# Substitutions at the binder interface with DndE

The target was DNA sulfur modification protein DndE from Methanomicrobia, and the binder was an 89-residue minibinder.

Target sequence: MRSSFYRLRISEKATFRLSQLKGKTGLTPNIICRIAICYSLNDPSIPNPADYDERGQEINRYSLTGEWDTFFIALVKERCIHDKLDPEEDLYDQLRAHLNRGVFGIFPQIKSLGDFRILLVHQAAGIKSGMLSEGHSHGKN

Starting binder sequence: MSLIEKIKDALLEIVESSNMDSDSKEEAIDIIDKDVFNDSDILKVAKIVIEAYLDNFSGDDDDDDSSRKKLRKLLRHLRQYFFKKLLKL

Predicted complex (target, then binder):
Amino acid sequence: MRSSFYRLRISEKATFRLSQLKGKTGLTPNIICRIAICYSLNDPSIPNPADYDERGQEINRYSLTGEWDTFFIALVKERCIHDKLDPEEDLYDQLRAHLNRGVFGIFPQIKSLGDFRILLVHQAAGIKSGMLSEGHSHGKN
Amino acid sequence: MSLIEKIKDALLEIVESSNMDSDSKEEAIDIIDKDVFNDSDILKVAKIVIEAYLDNFSGDDDDDDSSRKKLRKLLRHLRQYFFKKLLKL
């Protein structure tokens, strides 16, 4: 029943980082989290849910995903299959792991909304150079 | 080809090759064929198509690599569209 959930709880550290990112960018945590998930999905390594505690903020799934819920669920389920995980049983743990890893990944790069827009341009264009690499090293995206 | 057109083509490719029920196919095609294909249309059709795929997904582990490739193509274009919309904030 891991694929049937309404809430997830992120780590204490990720909660703190989200608060700082909100302050620096003015973006809501929901928008930041959506970007973080996609950022983590570009990483070909499988994130380990055990690296991230659940002592932080509780997030309502449908507030997190909004109108794009089906899209985000499909992204993570397809990634699970690529990683040889169970897209139903591992969905919750993997979504949570990708979210946490994404927050930690984007945080050092962002001092302002301007930095975030540069990150978004790279994500939208599928940039293959610089600090963010993507492409042939994994089968998703 | 524009990103919207790529999304339409990817959606149609899945609809035409899928075993989804005829009512869902009709609904998806009707929305895709609208004169104006806006943001809410994209999300509505994407939801129909992806949910139909995911329902079969859980019950069929057969090596239908072609269906997965079509879904990955759609998801890639939708992701690009998602980020482009965020840049308008």
């Amino acid at each position: 029943m891991r694929s049937s959930f309404y809430r997830l709880r992120i780590s204490e550290k990720a909660t703190f980082r989200l608060s700082q990112l909100k302050g620096k960018t003015g973006l809501t945590p929901n928008i930041i989290c959506r970007i973080a998930i996609c950022y983590s999905l570009n990483d070909p390594s499988i994130p380990n849910p055990a690296d991230y505690d659940e002592r932080g903020q509780e997030i309502n799934r449908y507030s997190l995903t909004g109108e794009w819920d089906t899209f985000f669920i499909a992204l993570v389920k397809e990634r699970c299959i690529h990683d040889k995980l169970d897209p139903e049983e591992d969905l919750y743990d993997q979504l949570r792991a990708h979210l946490n890893r994404g927050v930690f990944g984007i945080f050092p790069q962002i001092k302002s909304l301007g930095d975030f827009r540069i990150l978004l341009v790279h994500q939208a264009a599928g940039i293959k150079s610089g600090m963010l690499s993507e492409g042939h090293s994994h089968g998703k995206n | 080809m524009s990103l919207i057109e790529k999304i339409k083509d990817a959606l149609l490719e899945i609809v035409e090759s899928s075993n989804m029920d005829s009512d869902s196919k009709e609904e998806a095609i009707d929305i895709i064929d609208k004169d104006v294909f806006n943001d809410s249309d994209i999300l509505k059709v994407a939801k129909i198509v992806i949910e139909a795929y995911l329902d079969n997904f859980s019950g069929d582990d057969d090596d239908d690599d072609s269906s997965r490739k079509k879904l990955r193509k759609l998801l890639r274009h939708l992701r690009q569209y998602f980020f482009k919309k965020l840049l308008k904030l």

Structures and effects on binding were both estimated by computer modelling; nothing here was measured.

## E to N at position 51, R to K at position 79, F to I at position 83

In the starting design, binder E51 on helix 3 only grazed target T70. On helix 4, binder R79 hydrogen-bonded to target N42 and Q123 and lay against F71, while binder F83 sat among I35, C38, L120, Q123 and A124. Computed for this triple mutant: much weaker binding to the target. The starting design was retained. K79 kept the hydrogen bond to N42 and gained C38 but lost Q123, and I83 no longer reached I35 or C38. N51 still only grazed T70. These modest losses did not clearly explain so large a drop.

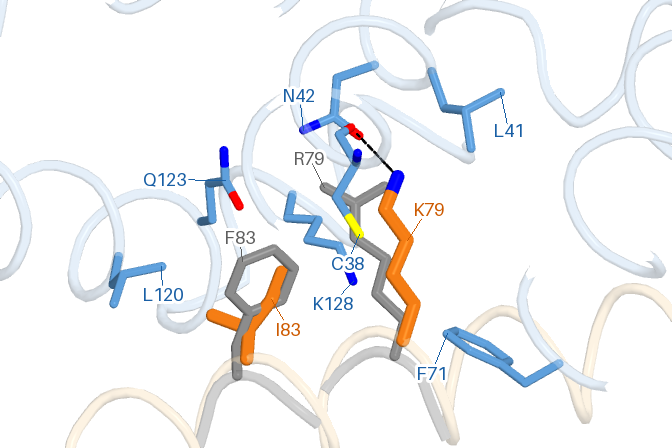
Close-up of R to K at position 79 and F to I at position 83, near target residues N42, F71, L120 and Q123, with the old side chains gray, the new ones orange and the target's residues blue. These views use one predicted model apiece and draw its polar contacts as dashes; the discussion ignores those that don't recur across predictions.

## R to K at position 79, Y to F at position 81, F to M at position 82, F to I at position 83

The substitutions at 79 and 83 were tried again on the starting design, now with two neighbors. Binder Y81 touched target W68, and binder F82 touched R34, W68 and F72. This quadruple mutant on the target: probable improvement. All four substitutions were carried forward. F81 kept W68, while M82 gave up R34 for F71 and held W68 and F72. Binder L86 also gained I31. A flexible, nonpolar M may suit this aromatic patch. Because K79 and I83 made the same contacts as in the previous mutant, they cannot alone account for its loss; either N51 was harmful or the changes at 81 and 82 compensated.

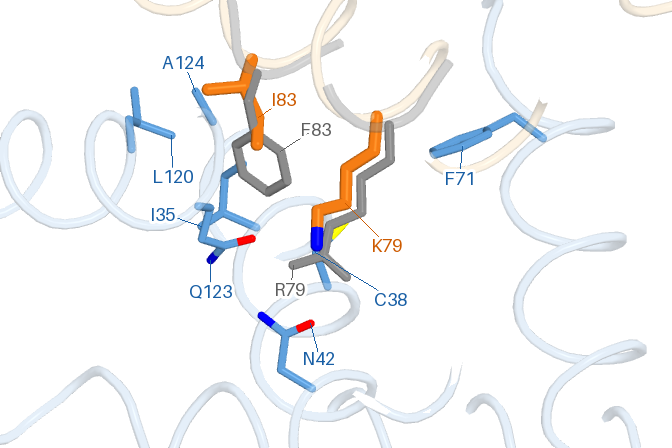
Close-up of R to K at position 79 and F to I at position 83, near target residues I35, C38, N42 and Q123.

## I to N at position 50, I to F at position 83, K to I at position 85

In the best design so far, binder I50 on helix 3 rested on target T70, I83 touched L120, Q123 and A124, and K85 formed a salt bridge with E67. The verdict on this mutant is greatly reduced binding, as predicted, and it was discarded. The binder shifted on the target. F83 regained C38, N50 still met T70, and I85 met W68 in place of the salt bridge. Elsewhere, L54 lost A74, and both L75 and K79 lost F71. Losing the charge pair with E67 probably contributed, though the three substitutions cannot be separated.

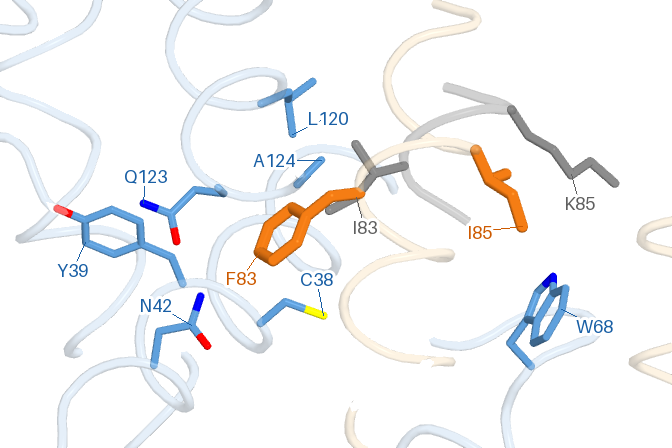
Close-up of I to F at position 83 and K to I at position 85, near target residues C38, W68, L120 and Q123.

## L to F at position 43, R to E at position 68, L to F at position 75, L to D at position 78

Binder L43 lay against target E67 and W68. R68 paired with E78 and touched I81, L75 sat on F71, A74 and L75 of the target, and L78 sat on F71. Computed for this quadruple mutant: much weaker binding to the target. None of it was kept. The model reached no reliable docked arrangement, so the new contacts could not be read. A likely contributor was E68, which would put a negative charge where the binder's R had paired with the target's own acid, E78.

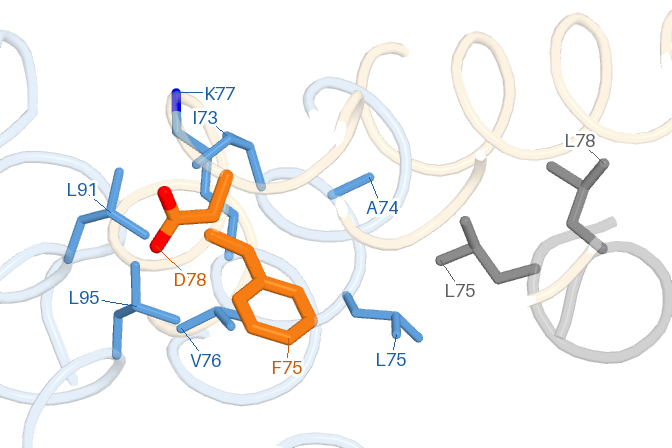
Close-up of L to F at position 75 and L to D at position 78, with the mutant laid onto the earlier design's pose, near target residues A74, L75 and K77.

## F to H at position 57, K to R at position 69, L to F at position 86, L to Y at position 87

Binder F57, in a loop, touched target I81, and K69 touched nothing consistently. L86 sat among I31, I35 and L120. L87 lay against R117, L120 and V121, and its backbone hydrogen-bonded to R117. This mutant on the target: probable wash. The best design so far stayed in place. H57 lost its contact and R69 made none. F86 exchanged L120 for R34, and Y87 lost L120 but kept the backbone bond. E51 gained T70 and L89 gained I31, so small gains and losses may have offset one another.

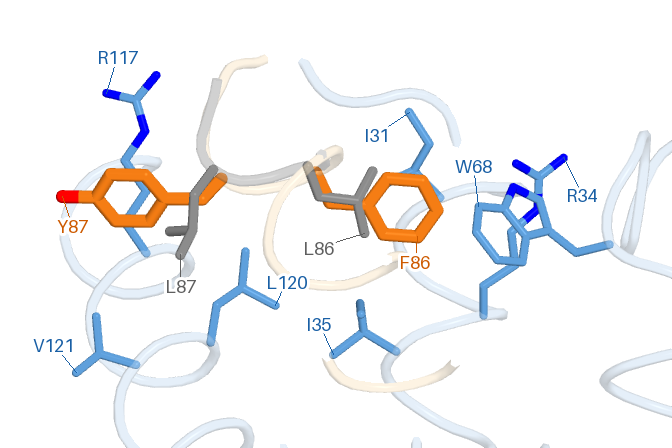
Close-up of L to F at position 86 and L to Y at position 87, near target residues I31, R34, R117 and L120.

## L to K at position 54, K to V at position 69, L to F at position 75, L to F at position 86

Binder L54 on helix 3 touched target A74 and K77; the other three positions had the contacts already described. The verdict on this mutant is, by prediction, greatly reduced binding, and it was dropped. K54 lost steady contact and V69 made none. F75 added E78 to its old contacts, whereas F86 kept I31 but traded I35 and L120 for R34 and W68. The binder shifted, I83 lost Q123 and A124, and L87 lost its backbone bond to R117. One plausible cause was repulsion between K54 and the target's K77, both positively charged.

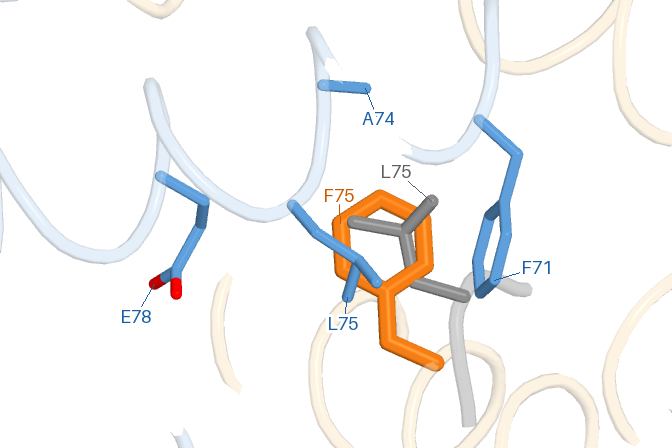
Close-up of L to F at position 75, near target residues F71, A74, L75 and E78.

## I to V at position 50, L to F at position 71, L to V at position 75

Binder I50 touched target T70, L71 only grazed E78, and L75 covered F71, A74 and L75. Computed for this triple mutant: much weaker binding to the target. It was not carried forward. V50 met A74 instead of T70, and the new F at binder position 71 made firmer contact with E78. V75 kept only L75. Farther away, L54 lost A74 and L86 lost L120. The shorter V side chains probably covered less nonpolar surface, though the share owed to each position is unknown.

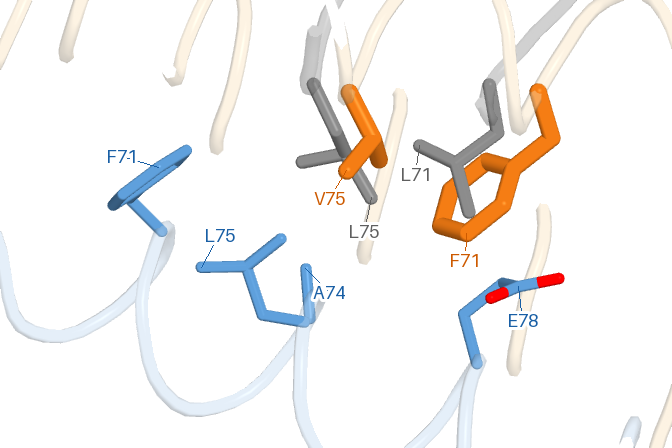
Close-up of L to V at position 75 and L to F at position 71, near target residues F71, A74, L75 and E78.

## E to L at position 51, D to N at position 65, R to K at position 68, R to Y at position 72

Binder R68 and R72 both formed salt bridges with target E78; R68 also touched I81, and R72 touched L132. E51 grazed T70, and D65 had no steady contact. This quadruple mutant on the target: probable impairment, and a large one. It was rejected. K68 only grazed I81, and Y72 touched E78 and M131, so neither salt bridge survived. L51 did settle on T70, L71 gained E78 and R76 gained L132, while K79 lost C38. The missing charge pairs with E78 probably outweighed the added contacts.

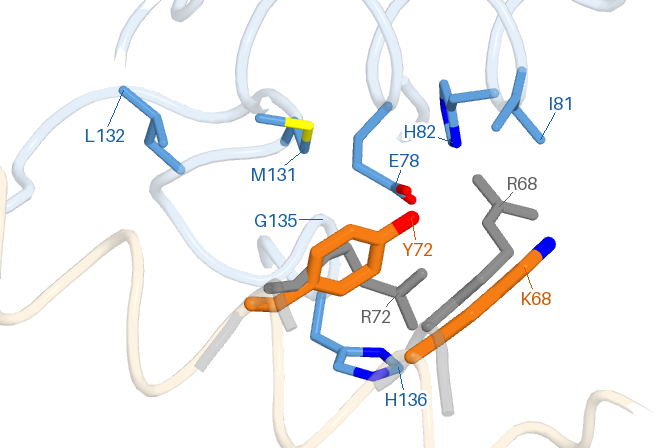
Close-up of R to Y at position 72 and R to K at position 68, near target residues E78, I81, M131 and L132.

## E to Q at position 51, R to Y at position 72, L to F at position 87

The Y at position 72 was tested again, with binder E51 and L87 also replaced. The verdict on this triple mutant is reduced binding, as modelled, and the best design so far stood. Y72 hydrogen-bonded to target E78 and touched M131 and L132, and binder Y53 also bonded to E78. Q51 still grazed T70. F87 kept only L120, losing its backbone bond to R117, and L89 lost its own. L86 also lost L120. The extra bonds to E78 were neutral and probably did not replace the salt bridge, but the losses around R117 may have mattered as much.

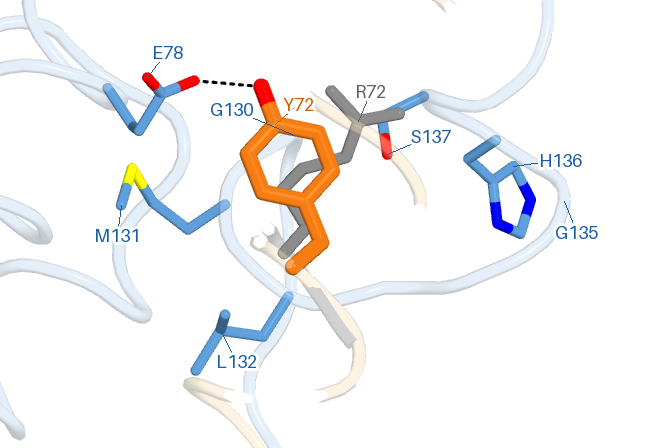
Close-up of R to Y at position 72, near target residues E78, M131 and L132.

## R to P at position 68, R to Q at position 72, L to I at position 89

Both binder arginines facing target E78 were replaced, along with L89, whose backbone hydrogen-bonded to R117. Computed for this triple mutant: weaker binding to the target. It was set aside. P68 merely grazed E78, Q72 formed a hydrogen bond to it, and I89 lost its backbone bond to R117. L71 gained E78. A neutral Q cannot form a salt bridge, which probably explains part of the decline.

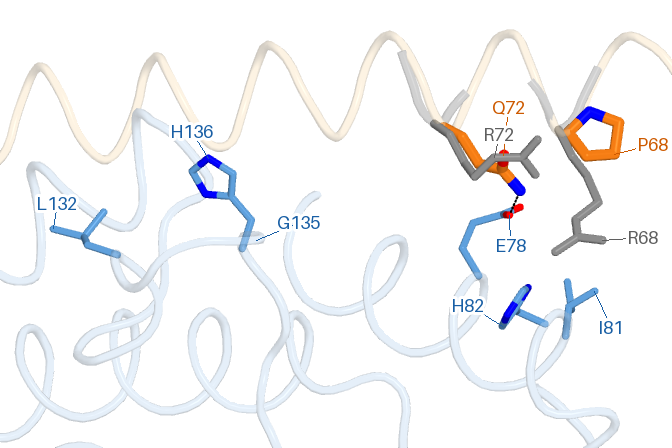
Close-up of R to Q at position 72 and R to P at position 68, near target residues E78, I81 and L132.

## I to L at position 50, E to A at position 51, F to M at position 57

Binder I50 rested on target T70, E51 grazed the same residue, and F57 touched I81. This triple mutant on the target: probable wash. The substitutions were not adopted. L50 spread over T70, F71 and A74, and M57 reached K77, I81 and P87. A51 still grazed T70, and L86 lost L120. Nonpolar character was preserved at 50 and 57, which may be why little changed.

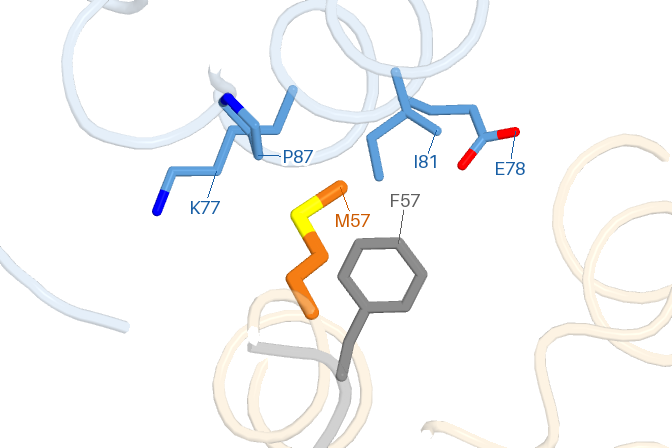
Close-up of F to M at position 57, near target residues K77, I81 and P87.

## L to I at position 43, D to E at position 65, M to F at position 82

Binder L43 touched target E67 and W68, D65 made no steady contact, and M82 covered W68, F71 and F72. The verdict on this triple mutant is reduced binding, again a prediction, and M82 stayed. I43 kept both contacts and E65 made none. F82 returned to R34, W68 and F72, losing F71. E51 gained a hydrogen bond to T70, but L54 lost A74 and L86 lost I31. The stiffer aromatic side chain may fit this patch less well than M, although the substitution was not isolated.

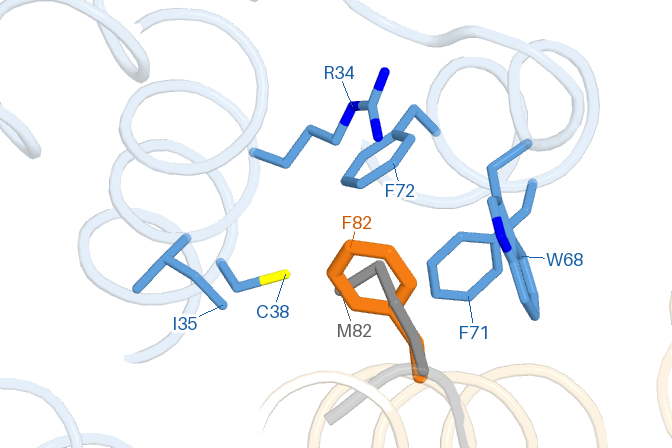
Close-up of M to F at position 82, near target residues R34, W68, F71 and F72.

## S to N at position 58, K to L at position 69, L to F at position 78, K to R at position 79

Binder S58 grazed target E88, K69 had no steady contact, L78 touched F71, and K79 touched C38 and F71 while bonding to N42. Computed for this quadruple mutant: much weaker binding to the target. K79 and the other residues were retained. F78 added W68, and R79 bonded to N42, Q123 and the backbone of C38. K85 gained W68. N58 and L69 made no steady contact, and L89 lost its backbone bond to R117. The richer contacts at 78 and 79 did not explain the large loss.

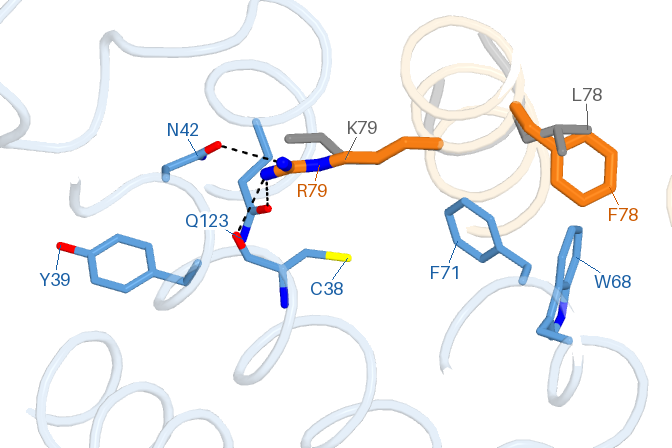
Close-up of K to R at position 79 and L to F at position 78, near target residues C38, N42, W68 and F71.

## K to F at position 47, I to S at position 50, Q to K at position 80, L to N at position 87

Binder K47 grazed target T70 and Q80 grazed A124. I50 rested on T70, and L87 lay against R117, L120 and V121. This quadruple mutant on the target: probable impairment, again large. It was discarded. No trustworthy placement emerged, so no new contacts could be assigned. Polar S50 and N87 replaced nonpolar side chains, a likely but unproven cause.

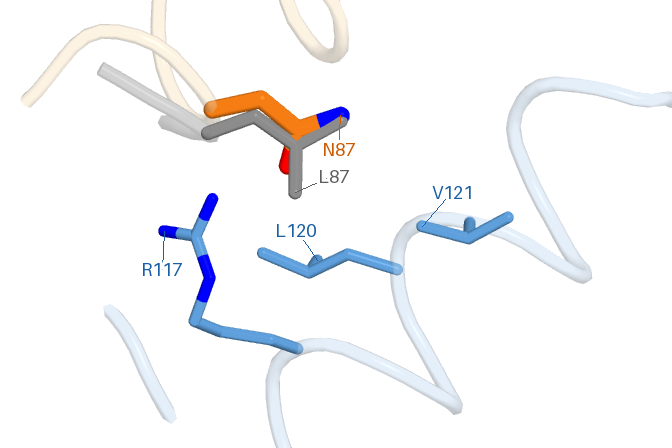
Close-up of L to N at position 87, with the mutant laid onto the earlier design's pose, near target residues R117, L120 and V121.

## A to Q at position 46, L to F at position 54, L to I at position 86

Binder A46 had no steady contact, L54 touched target A74 and K77, and L86 sat on I31, I35 and L120. The verdict on this triple mutant is improved binding, as predicted, and all three substitutions were carried forward. F54 and I86 kept the contacts of the residues they replaced, and Q46 grazed T70 and F71. I50 gained A74, and L71 gained E78. The larger nonpolar surface of F54 may have helped, but no mutant separated the three.

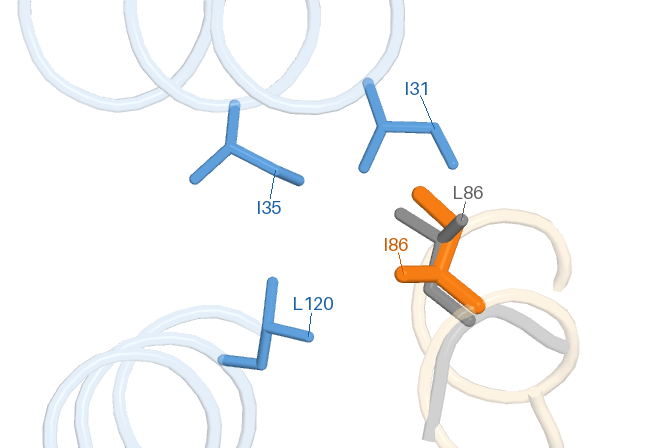
Close-up of L to I at position 86, near target residues I31, I35 and L120.

## L to K at position 43, R to N at position 68, L to Q at position 87

Binder L43 touched target E67 and W68, R68 touched I81, and L87 held R117, L120 and V121. Computed for this triple mutant: much weaker binding to the target. The best design so far was unchanged. The model gave no dependable binding arrangement. Polar side chains at 43 and 87 probably suited these largely nonpolar contacts poorly.

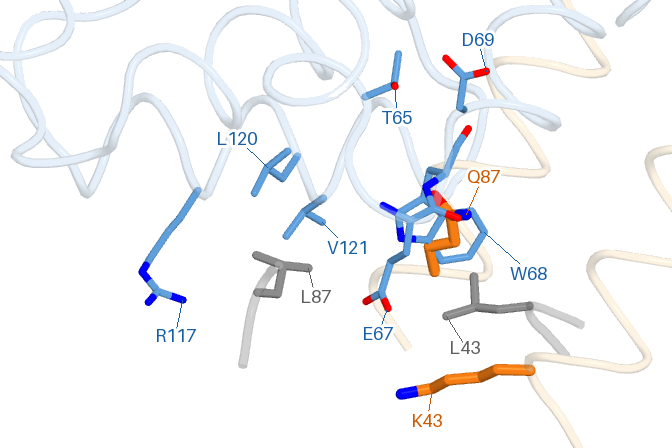
Close-up of L to Q at position 87 and L to K at position 43, with the mutant laid onto the earlier design's pose, near target residues E67, W68, R117 and L120.

## F to G at position 57, L to I at position 75, L to R at position 78, K to E at position 79

Binder F57 touched target I81, and L75 covered F71, A74, L75 and E78. L78 touched W68 and F71, and K79 touched C38 and F71. This quadruple mutant on the target: probable impairment, large in size. It was rejected, and once more no credible pose was obtained. R78 would place a charge against the nonpolar faces of W68 and F71, a plausible contributor among four simultaneous changes.

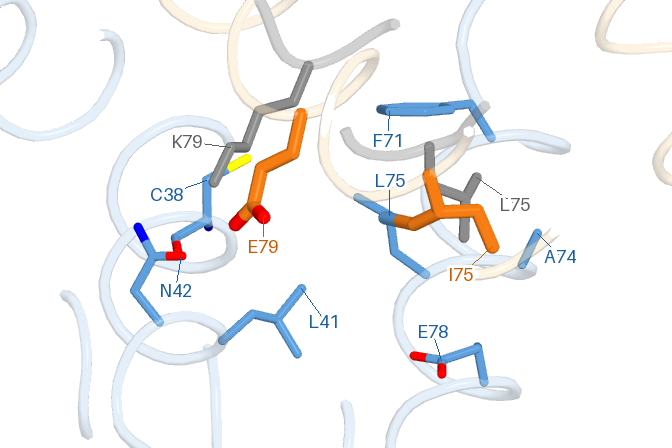
Close-up of L to I at position 75 and K to E at position 79, near target residues C38, N42, F71 and L75.

## Best design

The best design carried Q46, F54, K79, F81, M82, I83 and I86, and was predicted to bind better than the starting design.

Final binder sequence: MSLIEKIKDALLEIVESSNMDSDSKEEAIDIIDKDVFNDSDILKVQKIVIEAYFDNFSGDDDDDDSSRKKLRKLLRHLKQFMIKKILKL

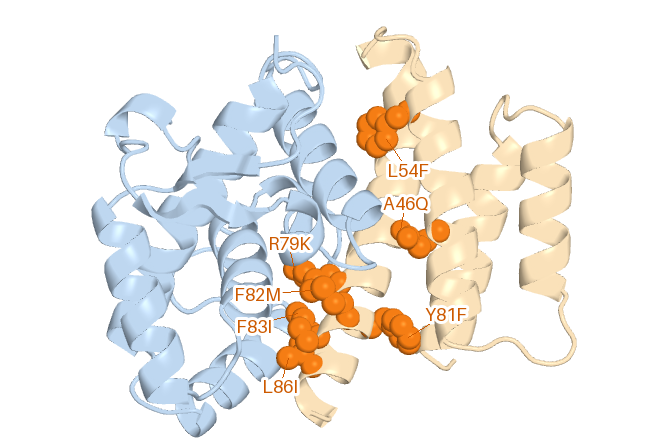
The whole final complex, with the target pale blue, the binder pale orange, and the side chains that differ from the start shown as orange spheres.

## What this target wants from a binder

The predictions favor a nonpolar core along binder helix 4. L75 and L78 faced target F71 and its neighbors, and every replacement tried at either position came in a losing mutant. F81 and M82 covered W68, F71 and F72; M82 belonged to an improved set, and returning it to F accompanied a loss. I83 and I86 served the pocket around I31, I35, L120 and A124. L87 is best left nonpolar: N and Q accompanied failed poses and F a loss, although Y was tolerated in one mutant.

On helix 3, a nonpolar residue is favored at 43, 50 and 54. I or L served at 50, while N, S and V appeared only in losing mutants. F54 came with an improvement, and K54, close to target K77, with a large loss. In the loop, position 57 tolerated H and M, but G accompanied a failed pose.

Around target E78, the predictions favor positive charge. R72 held a salt bridge, and replacing it with Y or Q always accompanied weaker predicted binding; R68 also fared best unchanged. K79 suited the area near C38 and F71, whereas E79 appeared in a failed pose.

The main things to avoid are acids facing E78, and polar or charged side chains in place of the nonpolar contacts. Because substitutions were always made in groups, these preferences remain inferences, and contact counts alone were an unreliable guide.